# Side-chain changes in a nanobody against a DUF371 protein

The starting design is a nanobody that sits mainly on loops of a DUF371 domain-containing protein from Nitrososphaerota. All structures and binding outcomes here are computer predictions, not measurements.

Target: MLTEEIQFCGHKNIRSLHTRTIEITKDPNLTLNGDCIIGVSATKSCSDLTSAMKNKIRRNRSIVEIDLIVEPFSIKIHGIGNDNLLLTHLHDIVLRKSNFICDRTLCLSCNVSAIQIPRKMIDLLKDPSKQGLLVIGVE

Starting nanobody: EVQLVESGGGLVQPGGSLTLSCAASGFTIGLFEVAWYRQAPGKKRELVAFISTGGTAQYMDSVKGRFTISRDNAKNSVYLQMNSLRAEDTAVYYCAADNEDVEYESWGQGTLVTVSS

Predicted starting complex, target first:
Amino acid sequence: MLTEEIQFCGHKNIRSLHTRTIEITKDPNLTLNGDCIIGVSATKSCSDLTSAMKNKIRRNRSIVEIDLIVEPFSIKIHGIGNDNLLLTHLHDIVLRKSNFICDRTLCLSCNVSAIQIPRKMIDLLKDPSKQGLLVIGVE
Amino acid sequence: EVQLVESGGGLVQPGGSLTLSCAASGFTIGLFEVAWYRQAPGKKRELVAFISTGGTAQYMDSVKGRFTISRDNAKNSVYLQMNSLRAEDTAVYYCAADNEDVEYESWGQGTLVTVSS
Repeated sequence: MLTEEIQFCGHKNIRSLHTRTIEITKDPNLTLNGDCIIGVSATKSCSDLTSAMKNKIRRNRSIVEIDLIVEPFSIKIHGIGNDNLLLTHLHDIVLRKSNFICDRTLCLSCNVSAIQIPRKMIDLLKDPSKQGLLVIGVE
Repeated sequence: EVQLVESGGGLVQPGGSLTLSCAASGFTIGLFEVAWYRQAPGKKRELVAFISTGGTAQYMDSVKGRFTISRDNAKNSVYLQMNSLRAEDTAVYYCAADNEDVEYESWGQGTLVTVSS
């Protein structure tokens, strides 16, 4: 399994109420309108993923396993890759429950969206000093 | 009523051109990311082209250099200009639009393009 880690920071305006997506962004700013955003100041965007990781995600039906870690808690998220994924956005990564592909889309048909993330994890992420980790794994 | 409607499909000779239109009603398409997909008989739906809200376009390799996606926000529409058409471009073409801030994703009904001599 090839893995890649992305660190991100909390933010006071994180609400994590989006019903269809989860997003992290390199942008340090977040208004109360960003219901999909669970992390800011991320260390990597879609474009920053290694070529090896991008090649594995860009395969039809590739299983994308994602560990979201906000110590002491973690959840596992599953999605699928696709050979049409662009993986070109300079700032953002989006996990989607749907099959819509844009330049921010990391994976499709995810089993979890922002509203389904345990509130105890989201409450920790409302502290700007808190860090989280997104661990992307693809066989 | 809130919807996307594709038009402009039809029968065309190999090497010909068509312009597909994706018109939005009930929402402002300029605030949405938009993509064109196509589905040939017996095949899975595939991405063709994508355009960001800022107007940045990206294309799958199979259509690069032949197809152009563009916006006309004054007409609340997105277009797919298809040039140098080939038999393998025969498919039903769909537009889709997404805006995460308002949790809205919409798909059109499709327009048929047939490339045949």

Numbering runs sequentially along each chain, without an antibody scheme. The binder's E33, A96 and D98 gather around target F100, while its L47, F50, Q58 and M60 cover a patch that includes target N84, L86 and T88. Acidic side chains in CDR1 and CDR3 form salt bridges with target R20, R96 and R104. Each candidate is compared with its parent, the best design so far.

## E33D

E33D, in CDR1, is predicted to improve binding and is carried forward. Glutamate pairs with target R96 and R104 and touches F100 and C102. Aspartate, one carbon shorter, gives up R96 and C102 but keeps the other two, and stays near the target's acidic D103. It may fit more comfortably, though the contacts alone do not explain the gain.

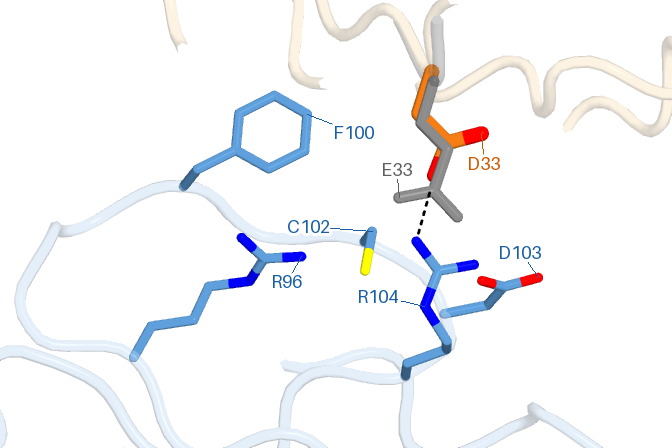
E33D, with the old side chain gray, the new one orange, and target R96, F100, C102, D103 and R104 blue. These views use one predicted model apiece and draw its polar contacts as dashes; a bond that most other predictions lack is treated as absent in the text.

## A96L

The A96L candidate badly underperforms in silico. In the parent, this CDR3 alanine rests against target F100; with leucine, no reliable complex emerges. There may be too little room beside the ring.

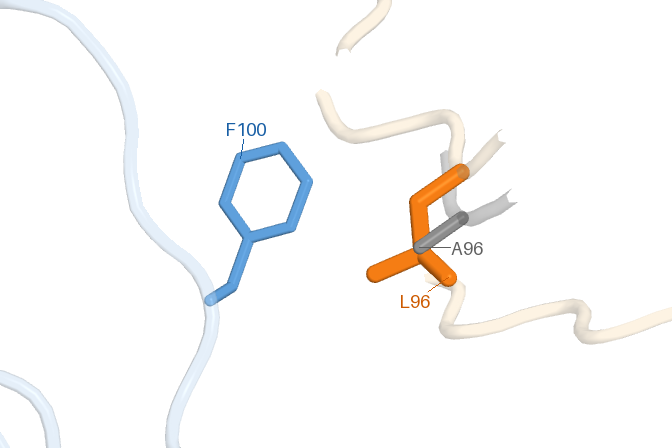
A96L beside target F100.

## E105Q

With E105Q, the modelled interaction gets much weaker. The CDR3 glutamate pairs with target R20, hydrogen-bonds to S98 and touches F100. Glutamine has a similar shape but leaves the binder's placement uncertain, suggesting that the charge matters.

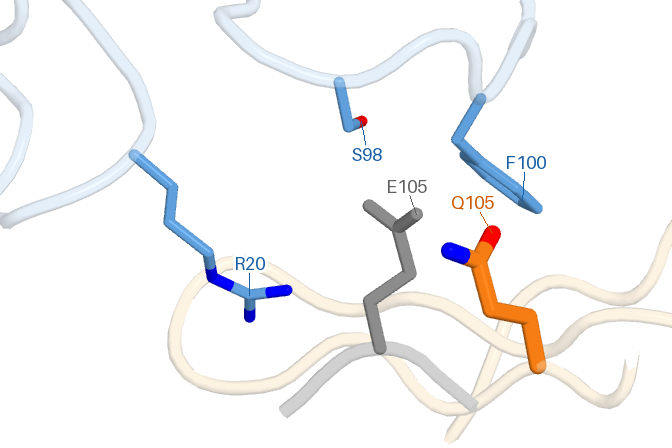
E105Q overlaid on the parent's pose, with target R20, S98 and F100.

## D33L

D33L is predicted to impair binding severely, and no dependable pose results. Leucine cannot reproduce aspartate's salt bridge to target R104. Both acids tried here make that bridge, so its loss is a plausible cause.

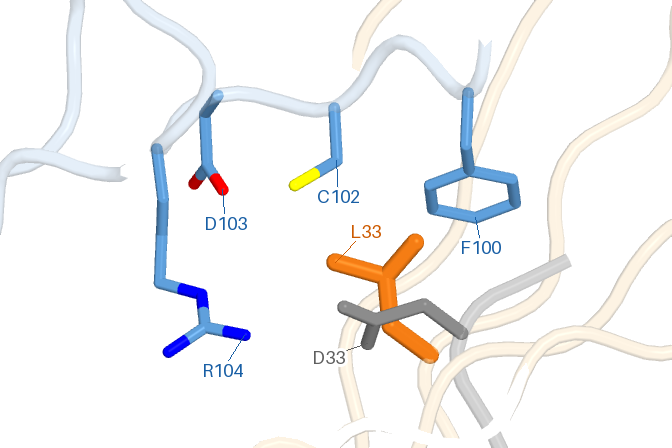
D33L with target F100, C102, D103 and R104.

## A96Y

A96Y greatly weakens the modelled interaction. Alanine's contact with target F100 gives way to an uncertain arrangement. Aromatic rings can stack favorably, but tyrosine probably lacks the space to do so here.

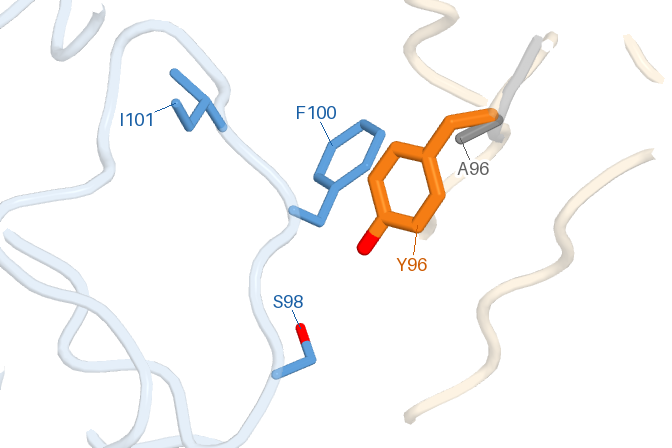
A96Y overlaid on the parent's pose, with target S98, F100 and I101.

## Y104D

Y104D, in CDR3, falls far below the parent in silico. Tyrosine only grazes target R20, and although aspartate could in principle pair with arginine, the candidate has no trustworthy pose. So slight a contact does not explain the loss; the loop's shape may be affected.

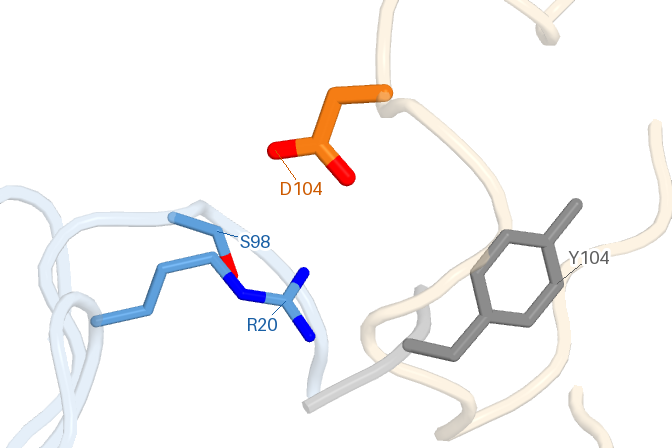
Y104D overlaid on the parent's pose, with target R20 and S98.

## Q58T

Predicted binding drops sharply with Q58T. This CDR2 glutamine lies against target L86 and T88 and hydrogen-bonds to the latter. Threonine is also polar, but shorter and branched, and may not span the gap. Its own contacts cannot be assigned reliably.

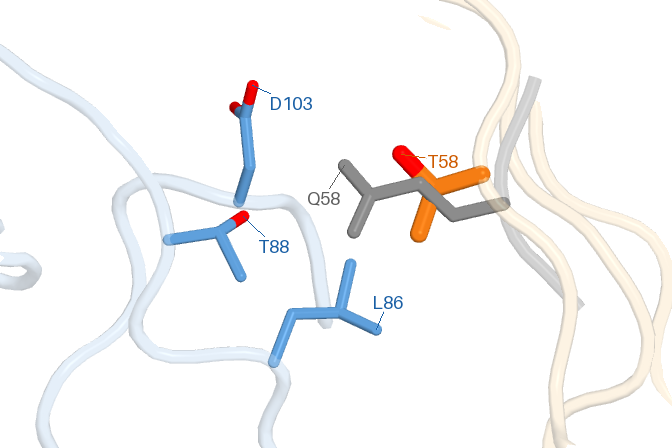
Q58T with target L86, T88 and D103.

## A97R

A97R underperforms by a wide margin in silico. The CDR3 alanine hardly meets target F100, yet arginine leaves the complex unresolved. A long, charged side chain may disturb the binder's own packing at the base of the loop.

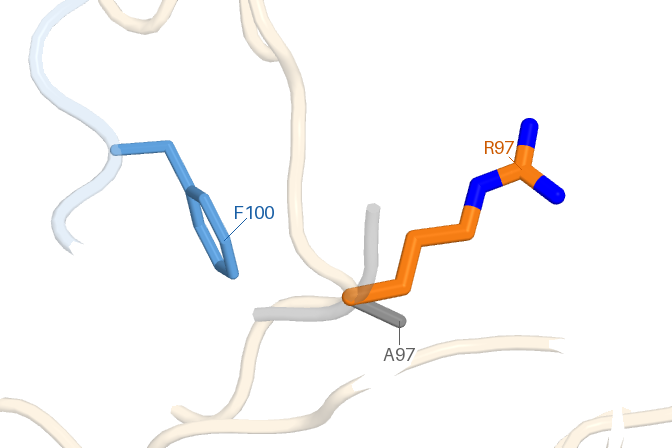
A97R overlaid on the parent's pose, beside target F100.

## E100A

E100A, in CDR3, is predicted to impair binding. The backbone hydrogen bond to target H18 survives, but the salt bridges to R96 and R104 and the packing against V94 disappear. Removing a negative charge near target E23 apparently does not make up for those losses.

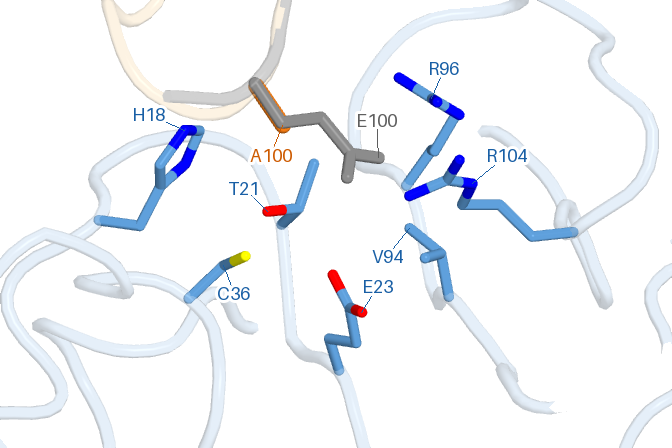
E100A with target H18, T21, E23, C36, V94, R96 and R104.

## E105D

The modelled interaction becomes far weaker with E105D, and the binder cannot be placed with confidence. Aspartate keeps the charge but may fall short of glutamate's partners, target R20, S98 and F100. The same shortening that helps at binder position 33 is costly here.

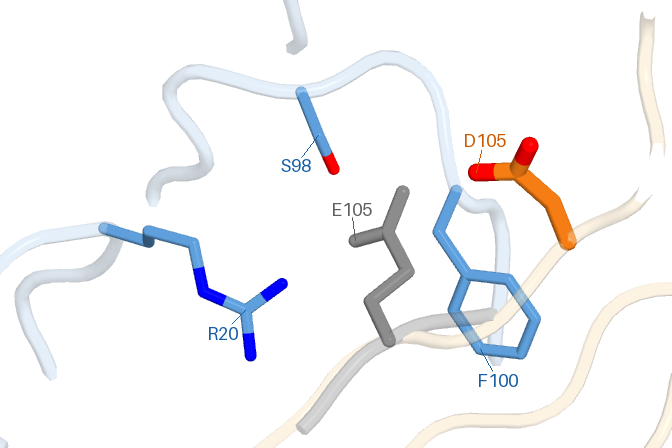
E105D overlaid on the parent's pose, with target R20, S98 and F100.

## A96G

A96G causes a large loss in predicted binding, with no convincing pose. Glycine removes the methyl group that meets target F100 and loosens the backbone. Since leucine and tyrosine also fare poorly, the site seems closely matched to alanine's size.

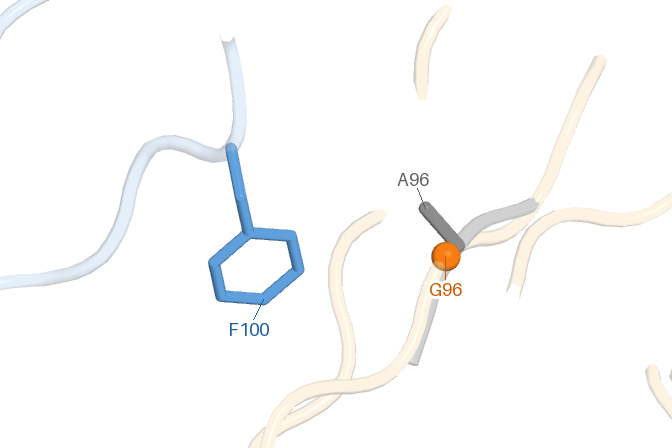
A96G beside target F100.

## E105Y

In silico, E105Y heavily underperforms the parent. Tyrosine cannot replace the salt bridge to target R20, and its placement is uncertain. Together with the glutamine and aspartate results, this suggests that both glutamate's charge and its length matter.

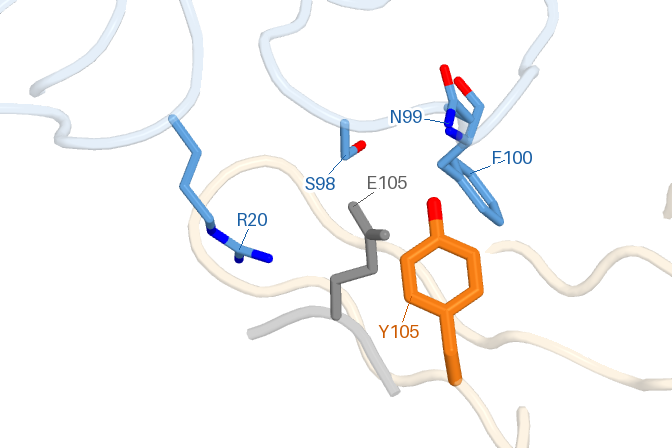
E105Y overlaid on the parent's pose, with target R20, S98, N99 and F100.

## E103Q

E103Q leaves predicted binding essentially unchanged and is not kept. Glutamine preserves this CDR3 position's packing against target H18 and hydrogen bonds to T19. It loses a backbone hydrogen bond to target R20 and the like-charge pairing with D35. Hydrogen bonding to T19 may matter more than charge here.

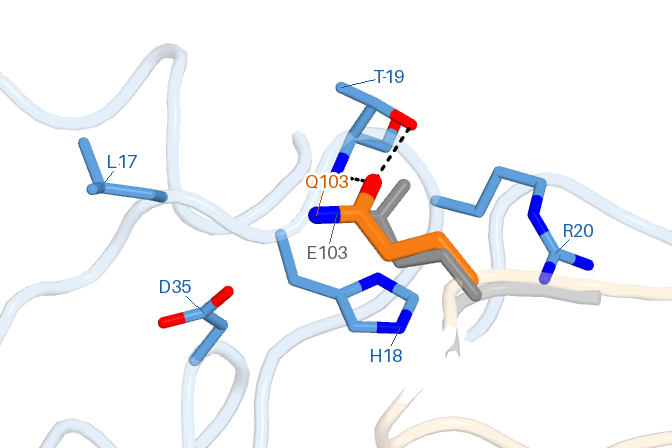
E103Q with target L17, H18, T19, R20 and D35.

## D98W

D98W is expected to impair binding greatly. The CDR3 aspartate pairs with target R96 and sits against F100, whereas tryptophan yields no credible complex. Lost charge, added bulk or both could be responsible.

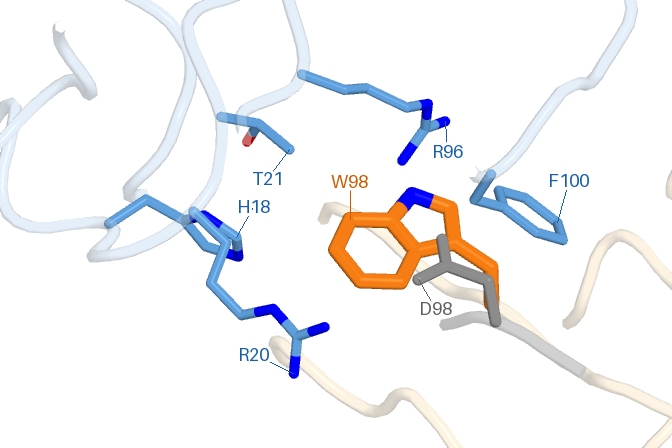
D98W with target H18, R20, T21, R96 and F100.

## Y104L

Y104L far outperforms the parent in silico and is carried forward alongside E33D. Like tyrosine, leucine only brushes target R20, so direct contacts do not explain the gain. Binder E103 is no longer close to target D35, but removing that repulsion through E103Q makes little difference. Leucine may support the shape of CDR3 better than either bulky tyrosine or charged aspartate.

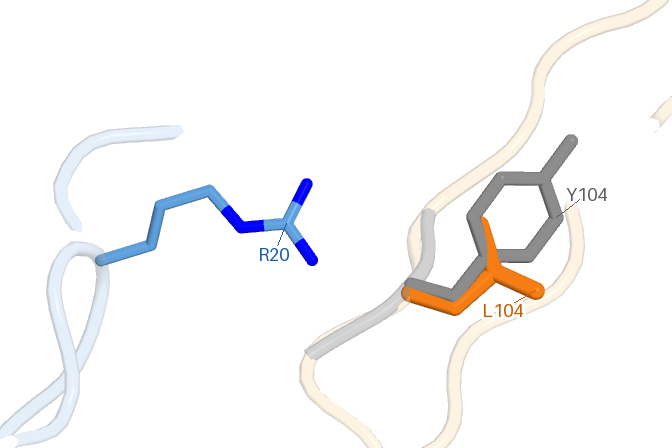
Y104L beside target R20.

## D101R

With D101R, the modelled interaction holds about steady, and the parent stays. Either side chain at this CDR3 position makes only glancing contact with target N33, which probably explains why even a charge reversal is tolerated.

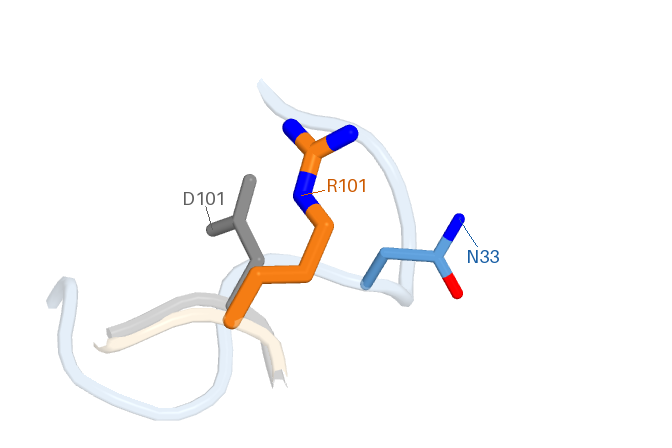
D101R beside target N33.

## E100L

E100L strengthens the modelled interaction and is kept. Leucine retains the backbone hydrogen bond to target H18 and the packing against T21, and adds contact with C36. It gives up target V94 and the salt bridges to R96 and R104, while removing the like charge near E23. Alanine also removes that charge, yet underperforms in the earlier parent, so the trade seems to pay only when a side chain fills the space.

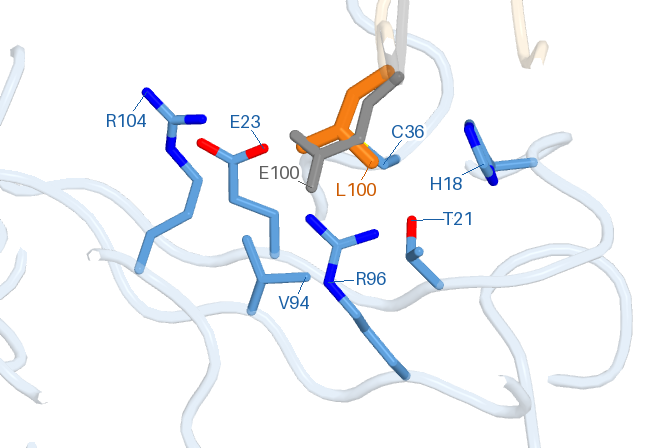
E100L with target H18, T21, E23, C36, V94, R96 and R104.

## What this target wants from a binder

The best design combines E33D, Y104L and E100L. It far outperforms the start in silico, and its interface is predicted with confidence.

Final nanobody: EVQLVESGGGLVQPGGSLTLSCAASGFTIGLFDVAWYRQAPGKKRELVAFISTGGTAQYMDSVKGRFTISRDNAKNSVYLQMNSLRAEDTAVYYCAADNLDVELESWGQGTLVTVSS

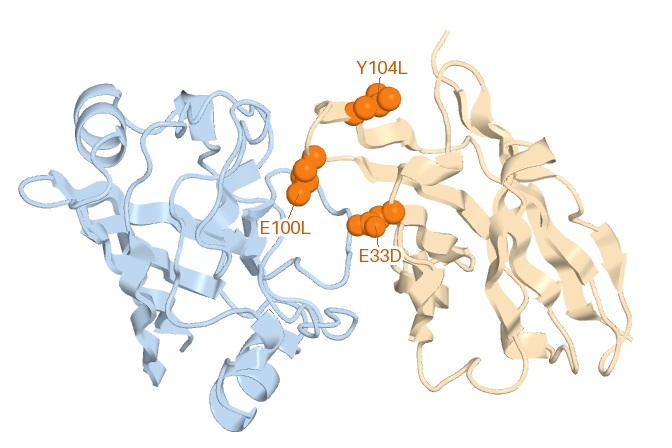
The final complex, with the target pale blue, the binder pale orange and the side chains changed by E33D, E100L and Y104L as orange spheres.

The predictions favor a close fit around target F100, supplied by binder D33, A96, D98, E105 and W107, with alanine preferred at 96. They also favor well-placed acids: aspartate at 33 for target R104, aspartate at 98 for target R96, and glutamate at 105, which hydrogen-bonds to target S98 but no longer pairs with R20 in the final complex.

Leucine is the preferred residue among those tried at binder position 100, against target T21 and C36, and at 104, where its effect may be indirect. Glutamine at 58 reaches target T88, and either glutamate or glutamine at 103 serves target T19. Binder Y37, L47, F50 and M60 add contacts whose importance is untested.

The changes to avoid, according to the predictions, are added bulk at binder positions 96 to 98, glycine at 96, shortening at 58, alanine at 100, aspartate at 104, leucine at 33 and replacement of E105.